Designing a nanobody against a histidine phosphatase

How do you grip a site that is crowded with positive charge and built mostly from loops? That is the problem posed by this histidine phosphatase family protein from Sphingobacteriaceae. Arginines, lysines and histidines share the surface with a tryptophan and an occasional acid, so a binder has to accommodate both charged groups and a large aromatic ring.

Target: MAKELIIIRHAKSDWGNANLSDFDRPLNKRGRTNAPEMAHRLVKQKIKPQLIVSSNALRAITTAKFFADTWQMPLDEIKQEPRIYEANVRTLLEVVNKLDNKFDQIALFGHNPGLTDLVNYFDGHIDNMPTCSVVLLQFPFNDWAMASEGTAKVLLFDYPKSGED

Starting nanobody: QVQLQESGGGLVQAGGSLRLSCAASGNTSLIEEMGWYRQAPGKEREFVAGIARGVADYADSVKGRFTISRDNAKNTVYLQMNSLKPEDTAVYYCAARSYNERDEYWGQGTQVTVSS

Folding the sequences together gives this model.
Amino acid sequence: MAKELIIIRHAKSDWGNANLSDFDRPLNKRGRTNAPEMAHRLVKQKIKPQLIVSSNALRAITTAKFFADTWQMPLDEIKQEPRIYEANVRTLLEVVNKLDNKFDQIALFGHNPGLTDLVNYFDGHIDNMPTCSVVLLQFPFNDWAMASEGTAKVLLFDYPKSGED
Amino acid sequence: QVQLQESGGGLVQAGGSLRLSCAASGNTSLIEEMGWYRQAPGKEREFVAGIARGVADYADSVKGRFTISRDNAKNTVYLQMNSLKPEDTAVYYCAARSYNERDEYWGQGTQVTVSS
């Protein structure tokens, strides 16, 4: 089966609470609104992963839980992958290359700049992944270990809309 | 490295208006979001308004009274504050967040005082 990777940047988080580490920054009200909305758009397009992999930073895992709830997937089955937090493209590629081949559609929740760089490494040609944006990538093979430079096709790039009242 | 400079603060009567400006300089191509926070004496700093890629967001306490906008050509963000109330009295800080999610930048703040 061809492999599909749904790359999702976490939803919008609070800024600069001096008493919180970056790892523990929570989603803000807008992020908590956008996450289920974006997940619902994927459901309407019949886009649903078999496995969810997420950074364990609070803003990322919280976003993944909103998506999992909308996809009707068990929250305790989200695979937390600490290596995604603050990962560069090389580390993210290693994570992707070691994904379990029994799953053909996997969602990966993470952070910038790594996620934008990963999409472009796979041939996405995007300027930036905004918070709560979704990129659907398709690979022409059945082995995650083969994911490499320029091997994907972007099937979807979507994000919360700007400028609407 | 990014530098932020606020201007436009001052003293105004309740019901009045002020417009704050924040000019960004330095490596501004990496800025993903700009916005405003405020801190009243004895209180924690709180979000006021932010703008990213043309999308504005507001704290509930200022919705309908404040408007944030950005002039990308000048790398400047504005906060139009209308119908000002004494509880809007605070130091207003401009903030920017880099698209790399770790770098954030803060201005020195500008005082806004609303008298009754």

Residues are numbered sequentially along each chain, not by an antibody scheme. Every structure here is a model, and every effect on binding is predicted from those models rather than measured. Each round edits the running best, initially the starting nanobody, and is compared with it.

1. The E101T edit in CDR3 is predicted to hurt binding. The binder's E101 forms salt bridges with target R9 and R59 and hydrogen bonds to H10, H111 and the backbone of N112. Threonine is shorter and neutral, so it probably cannot serve this cluster, though the variant has no reliable pose to inspect. E101 stays.

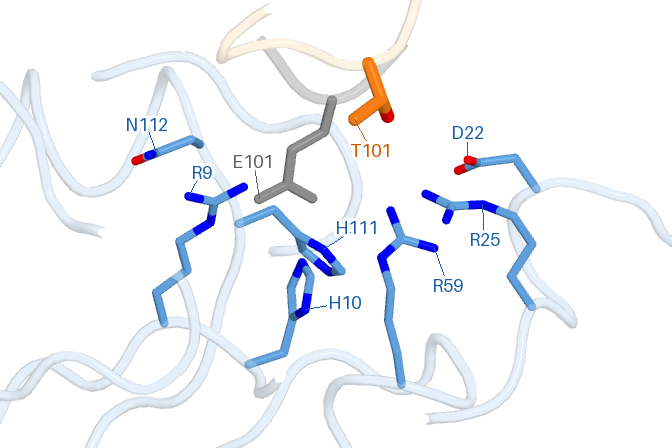
E101T near target R9, H10, R59 and H111, with the variant laid onto the earlier pose (old side chain gray, new one orange, target residues blue). Dashes in these pictures mark polar contacts in a single prediction; some don't hold up in repeat predictions, and the text doesn't count them.

2. N100D, E101D and R102K together in CDR3: likely a poorer binder than the running best. Beforehand, N100 rests against target P113, E101 occupies the basic cluster and R102 pairs with target E86. The model cannot place the variant with confidence. Aspartate may be too short at 101, but three simultaneous edits leave the cause open. None is kept.

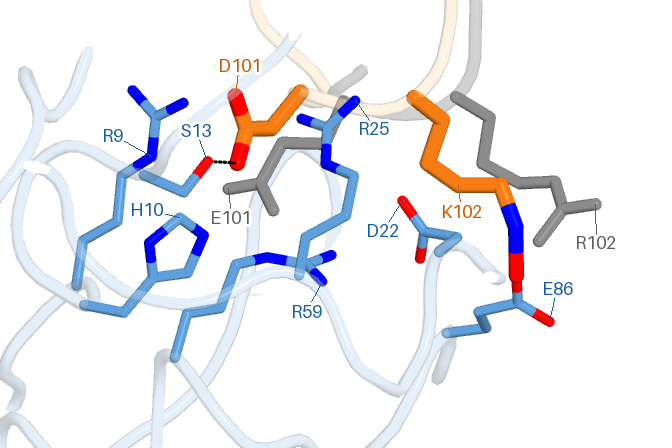
E101D and R102K, with target R9, H10, R59 and E86.

3. With R97L in CDR3, the binder is expected to bind the target much as before. Both side chains lie against target W15, and leucine removes a positive charge close to target R25. Binder E104 gains contact with W15, but E33 loses its hold on that ring and Y99 leaves target N128. These shifts may offset the relief from repulsion, and R97 stays.

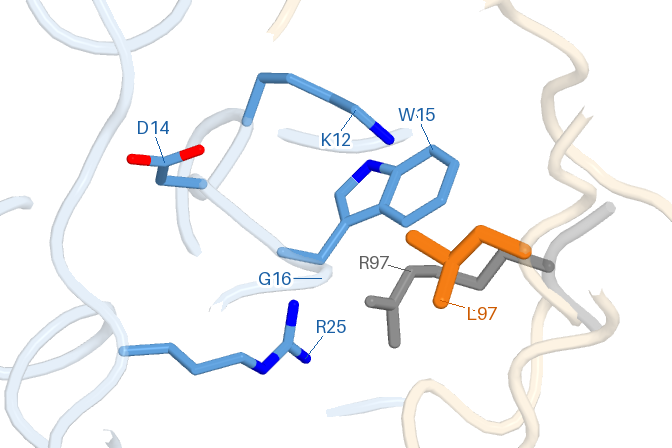
R97L beside target W15 and R25.

4. The E32S edit in CDR1 is expected to weaken binding. E32 gives target R9 a second salt bridge, alongside the one from binder E101. Serine has neither the charge nor the reach to replace it, which plausibly explains why no dependable pose emerges. The edit is dropped.

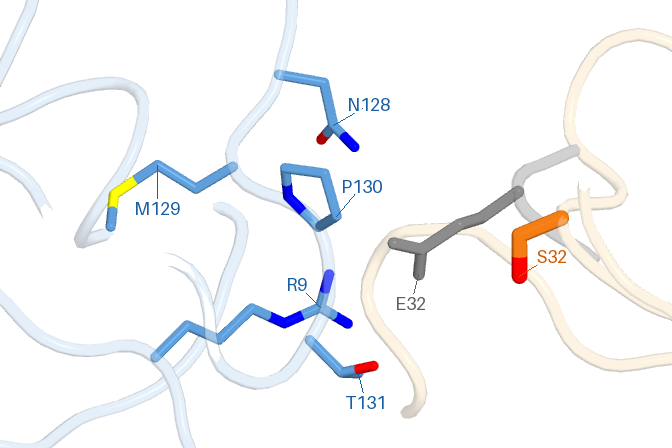
E32S, with target R9, N128 and P130.

5. R102K alone in CDR3: likely a better binder than the running best. Lysine lies against target E86 and forms a salt bridge with it, just as arginine does, so the contacts do not explain the gain. The result does suggest that the lysine is not what spoils round 2. K102 is carried forward.

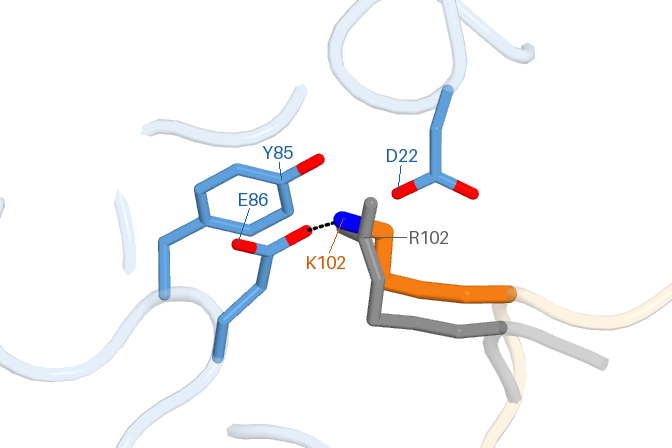
R102K beside target Y85 and E86.

6. With E104I in CDR3, predicted binding is about unchanged. E104 only grazes target W15, G16 and R25, and isoleucine makes no lasting contact at all. Binder W106 also loses touch with W15. Position 104 seems too peripheral for this swap to matter, and the running best stands.

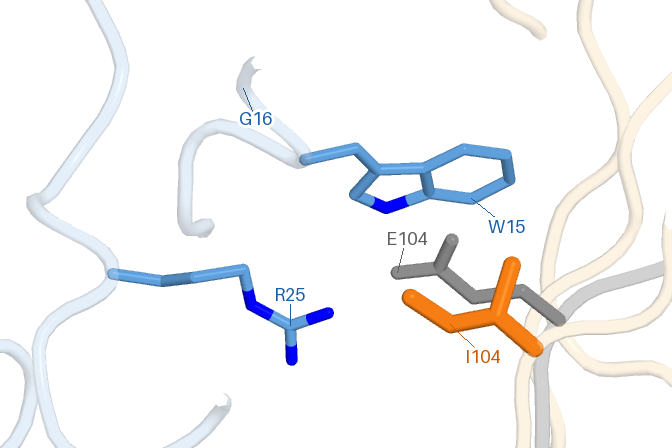
E104I near target W15, G16 and R25.

7. The A52E edit in CDR2 is predicted to help binding. Alanine hardly reaches target K12, whereas glutamate forms a salt bridge with it. That new charge pair apparently outweighs two losses elsewhere: the bridge from binder D60 to target K29, and the contact of binder W106 with W15. E52 joins the running best.

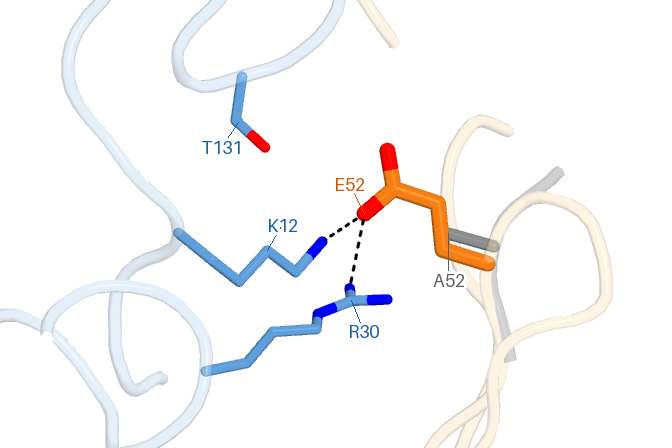
A52E, with target K12, R30 and T131.

8. D57T in CDR2: likely a far poorer binder than the running best. D57 sits against target R30, on a helix, and forms a salt bridge with it. Threonine is similar in size but uncharged and branched, and the variant finds no trustworthy pose. The lost charge pair is the likeliest reason, so D57 stays.

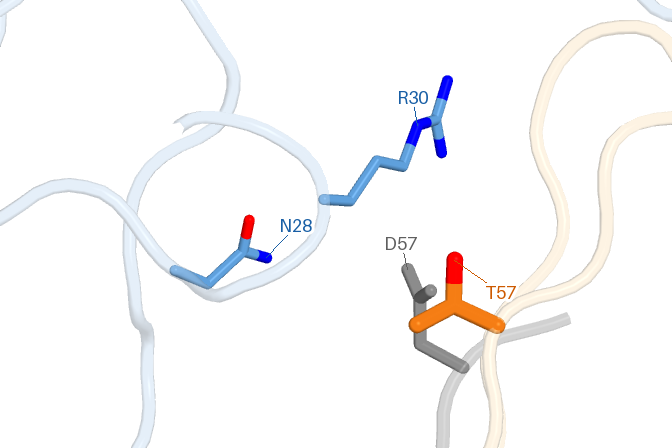
D57T beside target N28 and R30.

9. With E52M and R53Y in CDR2 plus R97L in CDR3, the binder is predicted to bind less avidly. Methionine gives up the salt bridge to target K12 and only brushes T131. Tyrosine trades arginine's contacts with target Y159 and S162 for N128 and P130, including a hydrogen bond to N128. L97 still touches target W15, but binder E33 and A95 no longer lie against it. New contacts elsewhere, including the restored bridge from binder D60 to target K29, seem not to compensate. Losing the acid at 52 is a reasonable suspect, though it is not isolated here. All three edits are dropped.

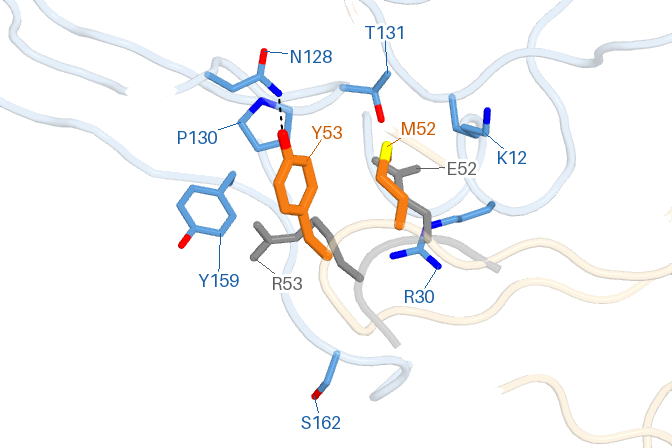
R53Y and E52M, with target K12, N128, P130 and T131.

10. The combination of V55G in CDR2 with A95V and S98G in CDR3 is predicted to help binding greatly. V55 rests on target R30 and S162, while glycine only skims R30 and K161. V95 keeps alanine's contact with target W15 using a larger hydrophobic group, and position 98 has no stable contact either way.
Elsewhere, binder F47 meets W15, Y37 hydrogen bonds to the backbone of target G16, and E32 to target N128. Binder E52 loses its bridge to K12 but now pairs with R30, and E101 fits less closely against R9 while keeping its bridge. The glycines may let the loops settle as valine fills space by the tryptophan, but no single edit can take the credit. All three are carried forward.

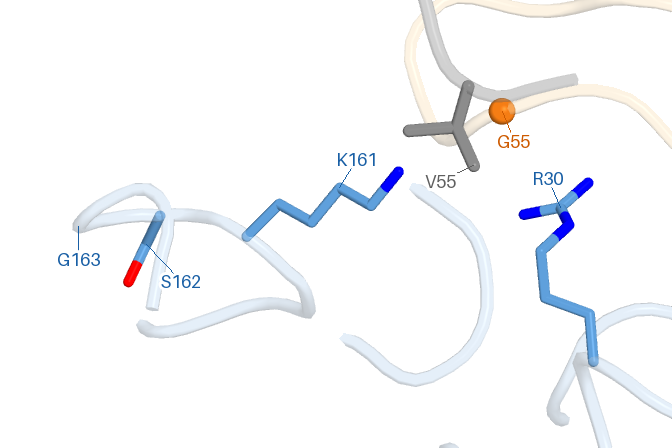
V55G, with target R30, K161 and S162.

11. K102R, a reversion in CDR3: likely on par with the running best. Either residue touches target E86 and forms the salt bridge. The lysine advantage of round 5 does not reappear in this background, so the safer lesson is that either positive side chain can serve. K102 stays.

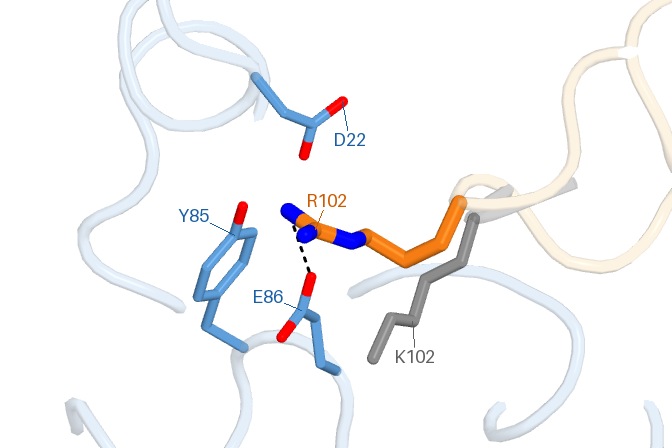
K102R beside target Y85 and E86.

12. With E32D in CDR1, the binder is expected to bind far less avidly. Aspartate keeps both the salt bridge to target R9 and the hydrogen bond to N128, so the local contacts do not explain the drop. Further off, binder E101 loses its hydrogen bond to target H111, Y37 loses its bond to G16, and E52 moves from K12 to T131. Perhaps reaching R9 with a shorter acid pulls other contacts out of register. E32 is retained.

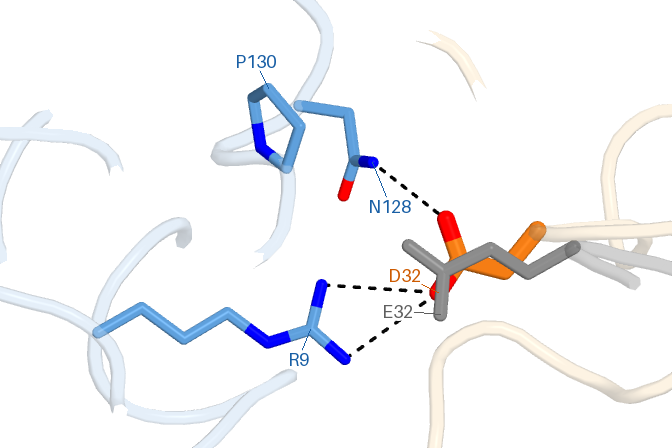
E32D, with target R9, N128 and P130.

13. The combination of E33D in CDR1 with V95T and R97F in CDR3 is expected to hurt binding badly. All three positions border target W15. D33 still touches the ring and bridges to target K12, but lacks glutamate's hydrogen bond to W15. The more polar T95 loses steady contact. F97 lies on the ring and removes the like charge near target R25, but cannot make arginine's hydrogen bond to the W15 backbone. A looser grip on the tryptophan is the probable cost, and none of the edits is kept.

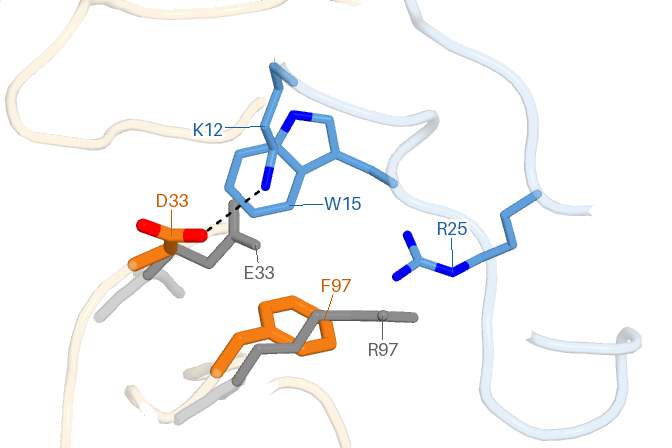
E33D and R97F, with target K12, W15 and R25.

14. E52P and G54Y in CDR2 with V95A in CDR3: likely a far poorer binder than the running best. Proline loses the glutamate's contact with target K12 and its bridge to R30. The backbone of G54 hydrogen bonds to target R30 and K161, whereas tyrosine instead leans on P130 and Y159. A95 still touches target W15, but the pose shifts, and binder E33 and Y37 lose hydrogen bonds to that residue. Gains such as a bridge from binder R53 to target D127 seem too little to offset this. Proline and tyrosine could each distort CDR2, and the set is dropped.

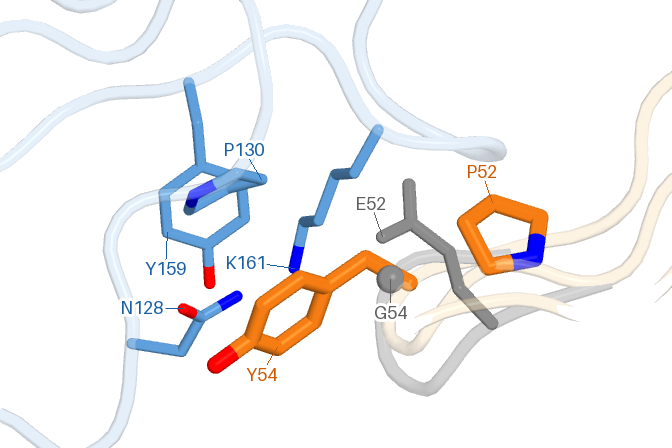
G54Y and E52P near target N128, P130, Y159 and K161, with the old binder laid onto the new pose.

15. With G54S in CDR2 plus Y99F and N100Y in CDR3, the binder is predicted to bind much less avidly. S54 keeps the backbone hydrogen bond to target R30 and touches P160, but loses the bond to K161. F99 adds target P113 and T116 to its contact with N128, and Y100 stays on P113. Meanwhile, binder E32, E33 and Y37 lose hydrogen bonds to target N128, W15 and G16, respectively. The extra nonpolar contact appears a poor trade, though the responsible edit is unknown. The running best stands.

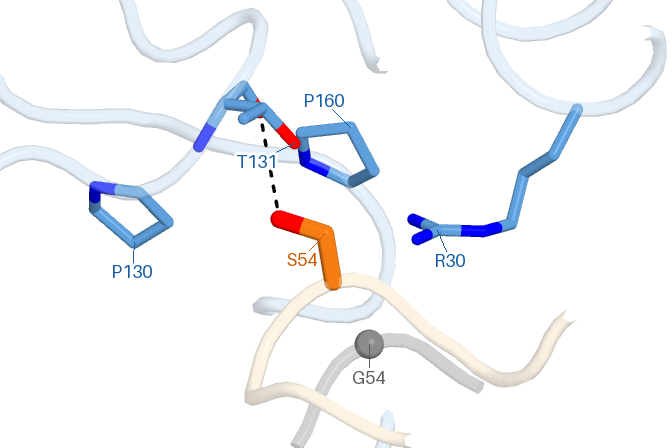
G54S, with target R30, P130 and P160.

The overall best is the round 10 design, carrying A52E, V55G, A95V, S98G and R102K. Its interface is modelled with confidence, and it is predicted to bind far better than the starting nanobody.

Final nanobody: QVQLQESGGGLVQAGGSLRLSCAASGNTSLIEEMGWYRQAPGKEREFVAGIERGGADYADSVKGRFTISRDNAKNTVYLQMNSLKPEDTAVYYCVARGYNEKDEYWGQGTQVTVSS

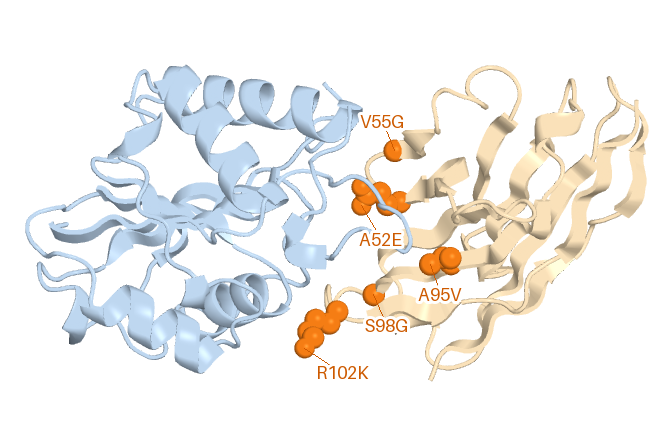
The whole final complex, with the target pale blue, the binder pale orange and side chains that differ from the start shown as orange spheres.

So what does this target want? Above all, the predictions favor well-placed acids: binder E101 in the target's R9, H10, R59 and H111 cluster, E32 at R9, and E52 and D57 around R30, with E52 also touching K12. Opposite target E86, they favor a positive residue at binder position 102, either lysine or arginine.

Around target W15, the favored design combines hydrophobic contact from binder F47 and V95 with hydrogen bonds from E33, Y37 and R97. It also has glycines at 54, 55 and 98, although the evidence for these and for V95 comes only from combined edits.

The predictions argue against neutralizing the acids at 32, 57 or 101, and against shortening E32, even with its charge intact. They also disfavor the combinations that give up hydrogen bonds near W15 or the backbone bonds of G54, even where new aromatic contacts come in return.